# Changing an antibody Fv against a Mos1 transposase HTH domain

The surface covered by this antibody was mostly helical, a strip of hydrophobic side chains bordered by charged and polar ones. It belonged to a Mos1 transposase HTH domain-containing protein from Parelaphostrongylus tenuis. Every structure and outcome described here came from computation, not experiment.

Target sequence: MELNREQKRLLMISEYKVGTNAADTVRRINEAWDEGTVGKTAVYDNFKEFKAGNERYRFRRRLL

Starting Fv: VH: EVQLVQSGGDLVQPGGSLRLSCAVSGFTFIFSLMTWVRQAPGRGLEWVSLIGILGNTFYADSVKGRFTISRDNSKNTLYLQMNSLRVEDTAVYYCARTYVTIGTSEAFDYWGQGTLVTVSS VL: DIQMTQSPSALSASVGDRVTITCQASQDISRFLNWYQQKPGKAPKLLIYDASKLHTGVPSRFSGGGSGTDFTFTISSLQPEDIATYYCHQTFGEQTTFGQGTKVELK

Structure prediction before any mutation:
């Protein structure tokens, strides 16, 4: 099953929301779909964007 | 058309078990986070559990260890297995789709019709 | 857990009145707040997400605002079909929680 860009991003958001780190997210998505469905760089870049969006609305100081 | 059709509500005794079902149509279930929310008679809303797209699960402290959320993507169906039921679990149980925004906020944008679970001696 | 306190618990208003409900969080939750409408015997219905964004199909008389700890929900001109209980809902914490609800009745 080939995923479009929006579907891949939704998987990344879902994993981010449930607390999965970026490395495990790469593994879990590629295990659930085909190997190579998402790349490490794409997942890390999206996670950075999600964290920045969260911090744009508030200043959270719990973990770095 | 989006539909979340619930079943499995019943009257059970304390310590009993029950499985609720939520059959989904009108959206792509395999790409959706799903949630259970309950409402005791005459009371407000209480979140119960969340299941992610890839099957990670989370529970309210009040049900952790007793309730299990699960999904069967081949049947477009969400489940809640409730064990060791207590009188305080008496409520209308709703399933809902969880919409997630870029800011990682979430909202419950489509809801099932609710099913009553009564736990009474 | 993050506690959400709504004010008032109940109100009576006439058709056409401006209705305002407030919701206060026990800690800073940024904009991670939603508003739901629930009529007796029915499931809740999402009206507003991310503090101020209208869900698809929601009439423009509904609005939301605020961030941090203090949030408002407004019906600019109350209609008979708006008689319901309204809930705020925070999604910042690991344990998502709802306010206790505000019952809106006709005067």
């Amino acid at each position: 099953m080939e995923l479009n860009r929006e579907q891949k991003r939704l998987l990344m958001i879902s994993e981010y929301k449930v607390g999965t780190n970026a490395a495990d997210t790469v593994r879990r998505i590629n295990e659930a779909w085909d190997e190579g469905t998402v790349g490490k760089t794409a997942v890390y870049d999206n996670f950075k964007e999600f964290k920045a969006g969260n911090e744009r609305y508030r200043f959270r100081r719990r973990l770095l | 058309e989006v539909q979340l059709v619930q079943s499995g509500g019943d009257l059970v005794q304390p310590g009993g078990s029950l499985r609720l079902s939520c059959a989904v149509s009108g959206f792509t279930f395999i790409f959706s986070l799903m949630t259970w929310v309950r409402q005791a008679p005459g009371r407000g809303l209480e979140w119960v559990s969340l299941i992610g797209i890839l099957g990670n699960t989370f529970y309210a402290d009040s049900v952790k260890g007793r309730f299990t959320i699960s999904r069967d993507n081949s049947k477009n169906t969400l489940y809640l297995q409730m064990n060791s039921l207590r009188v305080e679990d008496t409520a209308v149980y709703y399933c809902a789709r969880t919409y997630v925004t870029i800011g990682t906020s979430e909202a419950f944008d489509y809801w099932g019709q609710g099913t009553l679970v009564t736990v009474s001696s | 857990d993050i506690q959400m306190t709504q004010s008032p618990s109940a109100l009576s208003a006439s058709v056409g009145d401006r209705v305002t409900i407030t919701c206060q969080a026990s800690q800073d939750i940024s904009r991670f707040l939603n508003w739901y409408q629930q009529k007796p015997g029915k499931a809740p219905k999402l009206l507003i997400y991310d503090a101020s964004k209208l869900h698809t199909g929601v009439p423009s008389r509904f609005s939301g605002g605020g961030s941090g700890t203090d949030f408002t929900f407004t019906i600019s001109s109350l209609q008979p079909e708006d008689i319901a209980t309204y809930y705020c809902h925070q999604t910042f914490g690991e344990q998502t929680t709802f306010g206790q609800g505000t019952k809106v009745e006709l005067k």

Binder residues carry VH or VL and are numbered sequentially along each chain; unprefixed residues are the target's.

At the start, VH F31, VH I53 and VH L54 covered the hydrophobic patch around L11, and VH F58 lay against V18. CDR-H3 reached I13, Y16 and K17, while CDR-L1 met N54 and Y57. Each trial was compared with the incumbent, the best design so far.

## Trial 1: VH L54I and VL R31Y

This pair came out behind in the prediction. VH L54 had nestled among L11, E15, R28, I29 and W33, and VL R31 against Y57. The variant could not be placed reliably on the target, so no new contacts explained the loss.

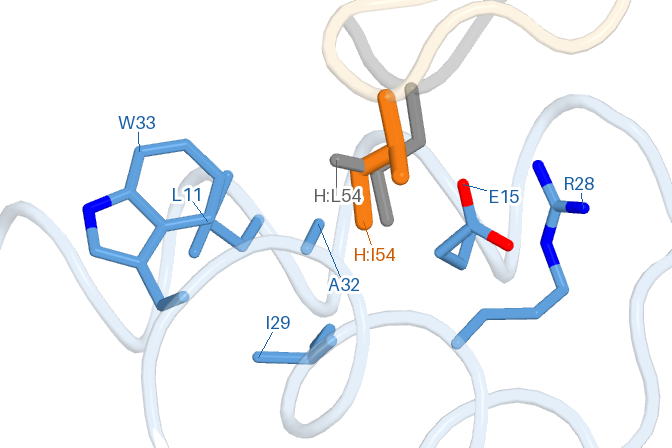
VH L54I is shown with the old side chain gray, the new one orange, and target residues including L11, I29 and W33 blue. Only one of the repeated predictions is pictured each time, with dashes for its possible hydrogen bonds; the text follows the consensus of the predictions, so the two can differ.

## Trial 2: VH F58K

VH F58K came out far ahead in the prediction and gave a new incumbent. Lysine kept the phenylalanine's contact with V18, but the binder shifted, and distant VL D28 gained a salt bridge to R61. A flexible hydrocarbon stem with a charged tip may have suited this edge better than a ring.

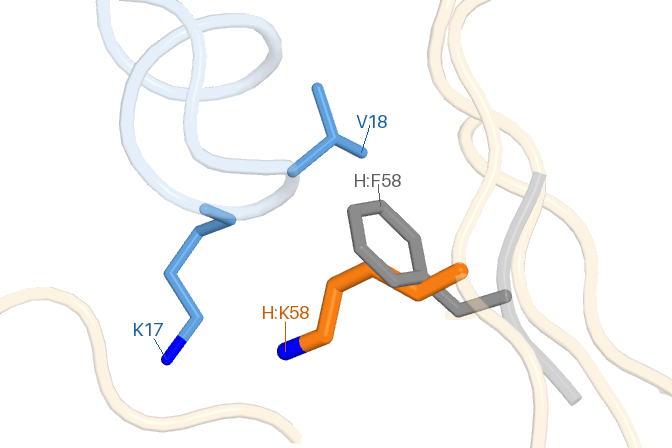
VH F58K is shown beside target K17 and V18.

## Trial 3: VH L33R

The prediction put VH L33R behind the incumbent. Leucine had rested against S14; arginine hydrogen-bonded to it and reached K17, while the VL D28 bridge to R61 disappeared. Crowding a long, charged side chain into this spot perhaps cost more than the bonds returned.

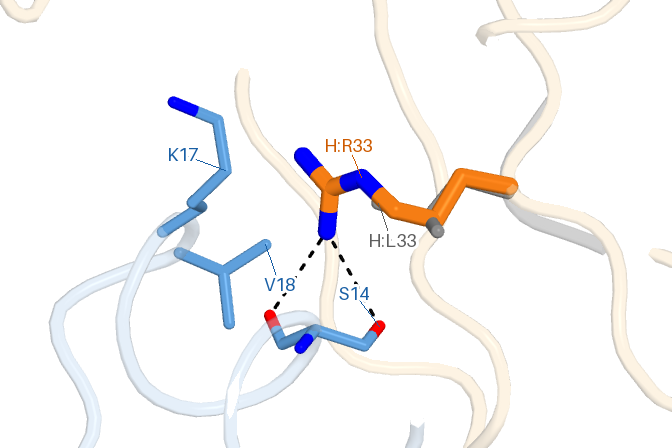
VH L33R appears with target S14, K17 and V18.

## Trial 4: VH T104D and VL R31Y

Together these changes fell behind in the prediction. VH T104 had lain against Y16 and F50, its backbone bonded to K17, whereas aspartate only grazed the target. VL Y31 kept contact with Y57 but lost the hydrogen bond. Either loss could have mattered.

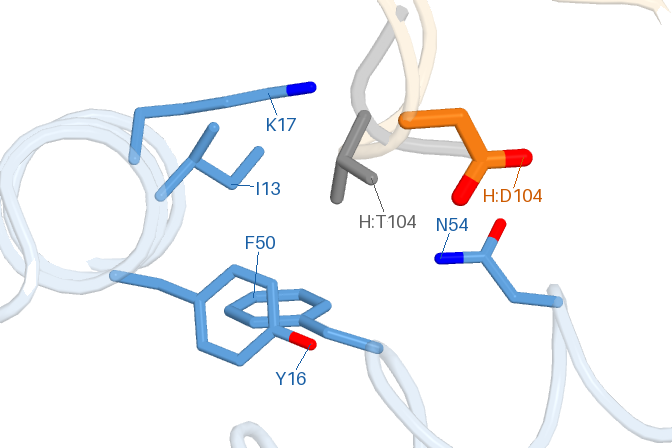
VH T104D is drawn among target Y16, K17, F50 and N54.

## Trial 5: VH E106A

VH E106A came out about level in the prediction and was not kept. Alanine gave up the salt bridge to K17, and the VL D28 bridge to R61 also went. These ion pairs apparently added little, as is common where water competes for the charges.

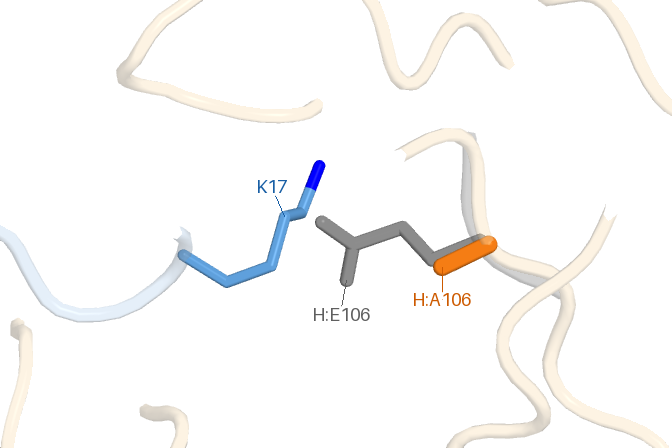
VH E106A is shown near target K17.

## Trial 6: VH N56K and VL F32K

The two lysines came out ahead in the prediction, and both were carried forward. VH K56 stayed against V18 but surrendered asparagine's hydrogen bonds to E15, T20 and R28. VL K32 hydrogen-bonded to N54, which phenylalanine had only brushed, despite sitting near positively charged K17. That bond may have helped, but neither change was tested alone.

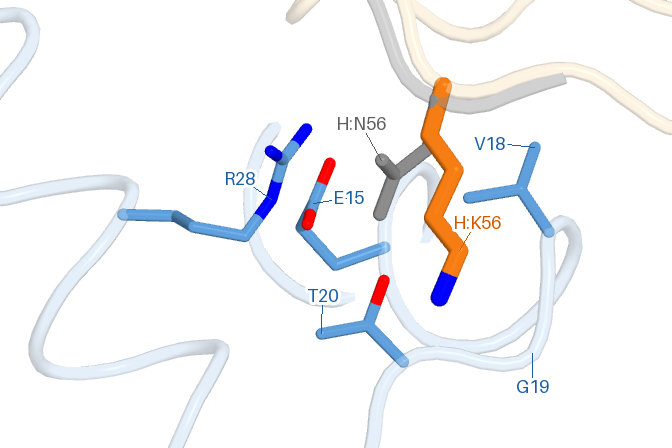
VH N56K appears with target E15, V18, T20 and R28.

## Trial 7: VL K32Y

The prediction was essentially unchanged by VL K32Y, so lysine stayed. Tyrosine skimmed N54 and Y57, removing both the hydrogen bond to N54 and the like charge near K17. The two effects may have cancelled.

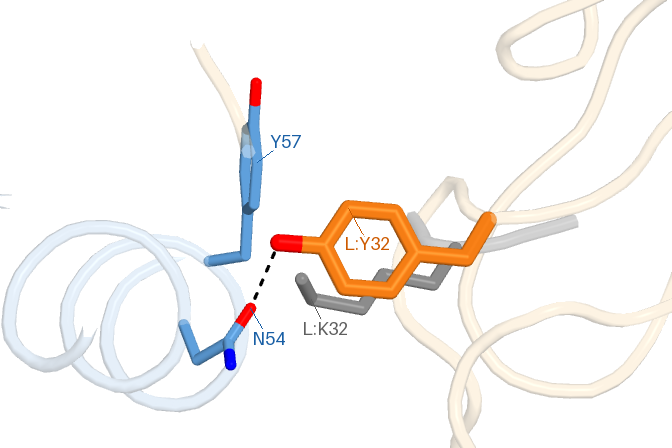
VL K32Y is drawn beside target N54 and Y57.

## Trial 8: VH K58F and VL R31K

This combination landed far behind in the prediction. In the incumbent, VH K58 donated a hydrogen bond to the K17 backbone; phenylalanine could offer only the V18 contact. VL K31 largely lost touch with Y57, and VH T104 let go of Y16, K17 and F50. The result agreed with trial 2, although both changes could have contributed.

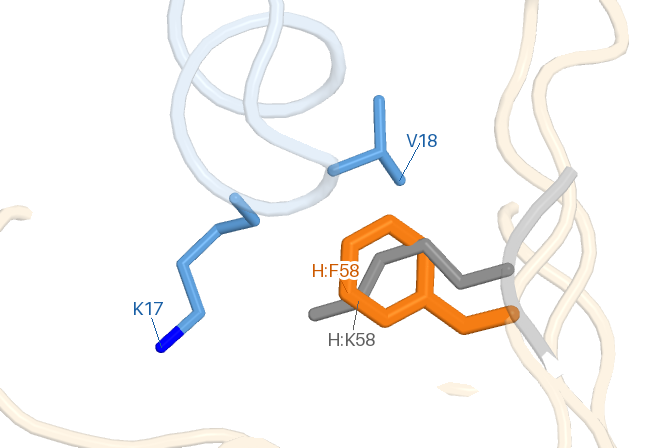
VH K58F is shown with target K17 and V18.

## Trial 9: VH L33Y and VH V100W

With these aromatics, the design came out far behind in the prediction. VH Y33 scarcely met S14, while VH W100 kept valine's I13 contact and extended to K17. Both VH K58 and VH T104 lost their hydrogen bonds to K17, suggesting that the added bulk displaced useful neighbours.

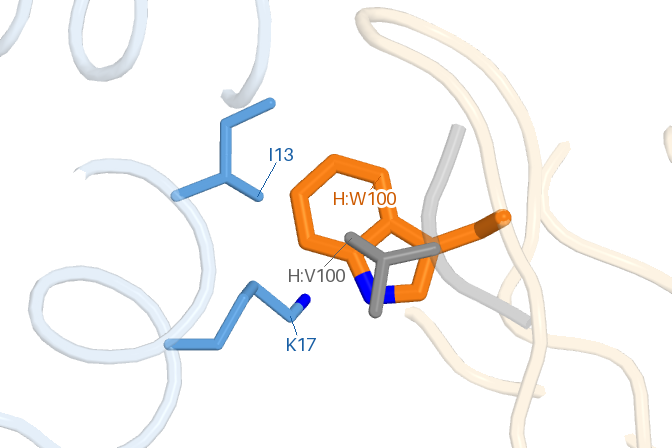
VH V100W appears beside target I13 and K17.

## Trial 10: VH K56L and VH E106Y

The prediction placed this pair far behind. VH L56 retained V18 and added R28, and VH Y106 lay against K17 as glutamate had. The contacts did not explain so large a loss.

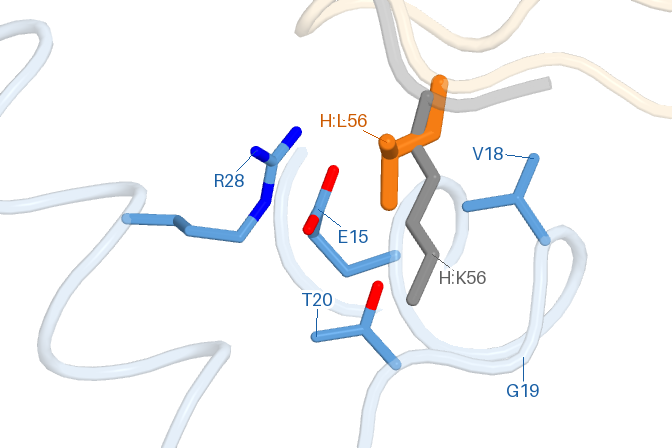
VH K56L is drawn with target E15, V18, T20 and R28.

## Trial 11: VH I102Y and VL D28Y

The two tyrosines moved ahead in the prediction and joined the incumbent. VH Y102 turned a glancing approach to R9 into close contact and a backbone hydrogen bond. VL Y28 traded aspartate's salt bridge, by then with R58, for contact with N54, Y57 and R58 and hydrogen bonds to their backbone. A ring tipped with a hydroxyl plausibly suited that stretch, though the credit could not be divided.

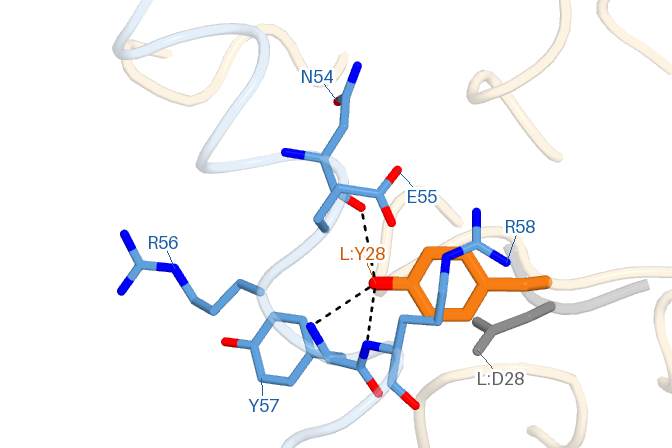
VL D28Y is shown along target N54 through R58.

## Trial 12: VH L33E and VL K32F

These changes finished far behind in the prediction. VH E33 left S14 for a salt bridge with K17, and VL F32 exchanged the N54 hydrogen bond for contact with R56. The binder shifted, losing the bonds from VH K58 to K17 and VH Y102 to R9. The new ion pair apparently could not compensate.

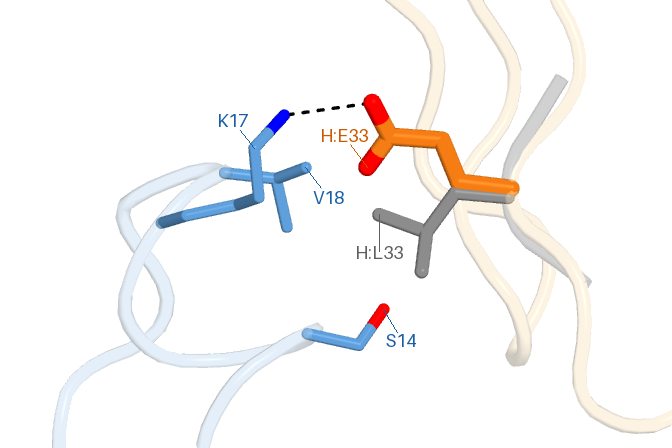
VH L33E appears among target S14, K17 and V18.

## Trial 13: VH K58F and VL Y28D

Restoring these starting residues left the design far behind in the prediction. VH F58 kept V18 but lost the K17 bond, and VL D28 replaced tyrosine's broad contact with a salt bridge to R58. Both removed hydrogen bonds to the target's backbone, a plausible shared cause.

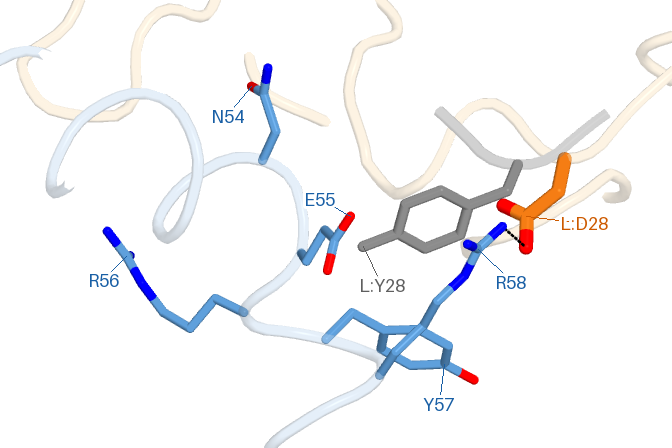
VL Y28D is drawn beside target N54 through R58.

## Trial 14: VH K56E

VH K56E came out behind in the prediction. Glutamate kept V18 and gained a salt bridge to R28, while VH F31 lost Q7. The local contacts did not account for the decline, though repulsion from nearby E15 was one possibility.

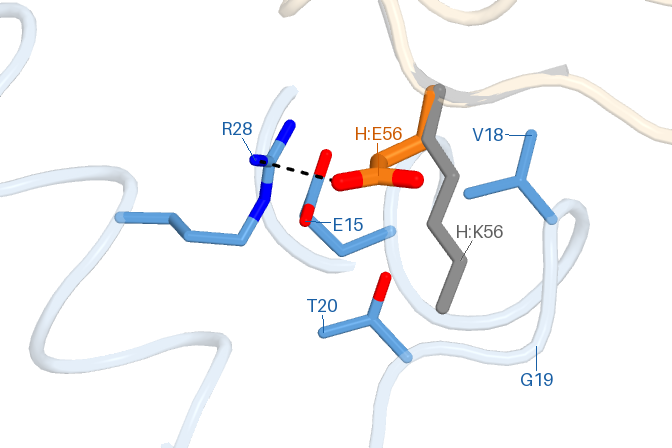
VH K56E is shown with target E15, V18, T20 and R28.

## Trial 15: VH L54H and VL Y28E

This pair trailed the incumbent in the prediction. VH H54 hydrogen-bonded to E15 and W33 but lost leucine's contact and backbone bond with R28. VL E28 abandoned N54, Y57 and R58 for a salt bridge to R61. The new polar links seemed a poor exchange for the earlier fit.

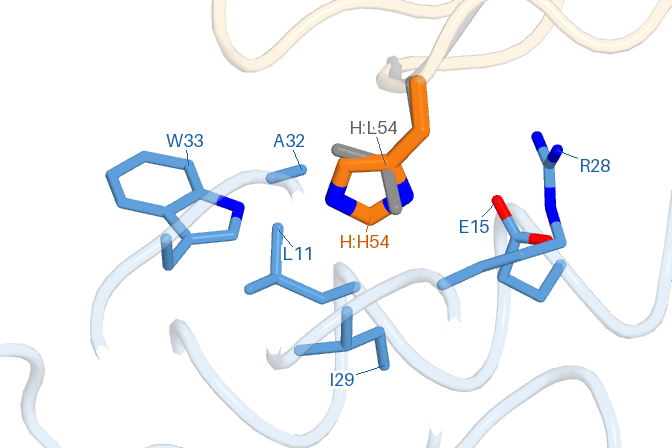
VH L54H appears among target L11, E15, R28, I29 and W33.

## Trial 16: VH Y102L and VH E106T

The prediction had these changes roughly even with the incumbent, which stayed. VH L102 preserved the R9 contact and backbone bond, suggesting that a ring was unnecessary there. VH T106 touched K17 without the salt bridge, echoing trial 5.

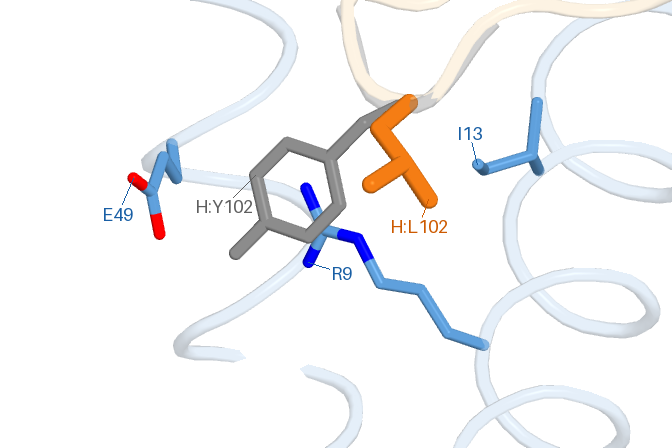
VH Y102L is drawn with target R9, I13 and E49.

## The final design

The best design was that of trial 11, far ahead of the start in the prediction and with a confidently modelled interface. It carried VH N56K, VH F58K, VH I102Y, VL D28Y and VL F32K.

Final Fv: VH: EVQLVQSGGDLVQPGGSLRLSCAVSGFTFIFSLMTWVRQAPGRGLEWVSLIGILGKTKYADSVKGRFTISRDNSKNTLYLQMNSLRVEDTAVYYCARTYVTYGTSEAFDYWGQGTLVTVSS VL: DIQMTQSPSALSASVGDRVTITCQASQYISRKLNWYQQKPGKAPKLLIYDASKLHTGVPSRFSGGGSGTDFTFTISSLQPEDIATYYCHQTFGEQTTFGQGTKVELK

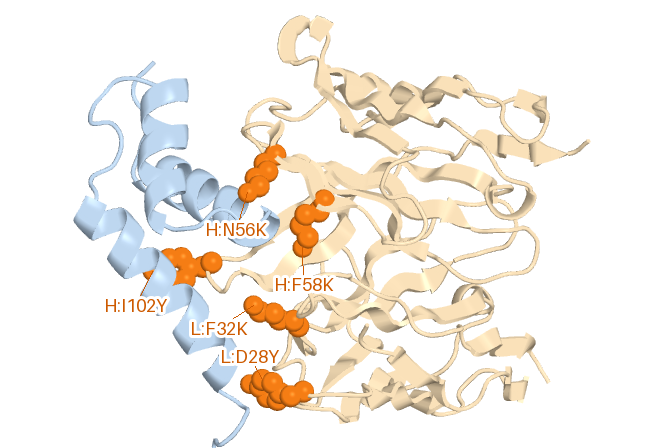
The whole final complex is shown with the target pale blue, the binder pale orange, and side chains that differ from the start as orange spheres.

## What the predictions favored

The favored interface kept hydrophobic VH F31, VH I53 and VH L54 over the patch around L11, with modest side chains nearby: VH L33 at S14, VH V100 at I13, and VH T104 at Y16 and F50. The clearest preference was VH K58, which lay along V18 and bonded to the K17 backbone.

Paired changes supported VL Y28 against N54, Y57 and R58, tyrosine or leucine at VH 102 against R9, and lysines at VH 56 and VL 32, where the latter could also be tyrosine. VH 106 tolerated alanine or threonine.

The predictions disfavored arginine at VH 33 and glutamate at VH 56. With the uncertainty of paired changes, they also argued against aromatic bulk around K17 and acids at VH 33, VH 104 or VL 28. Overall, they favored close fit and hydrogen bonds involving the backbone over added salt bridges.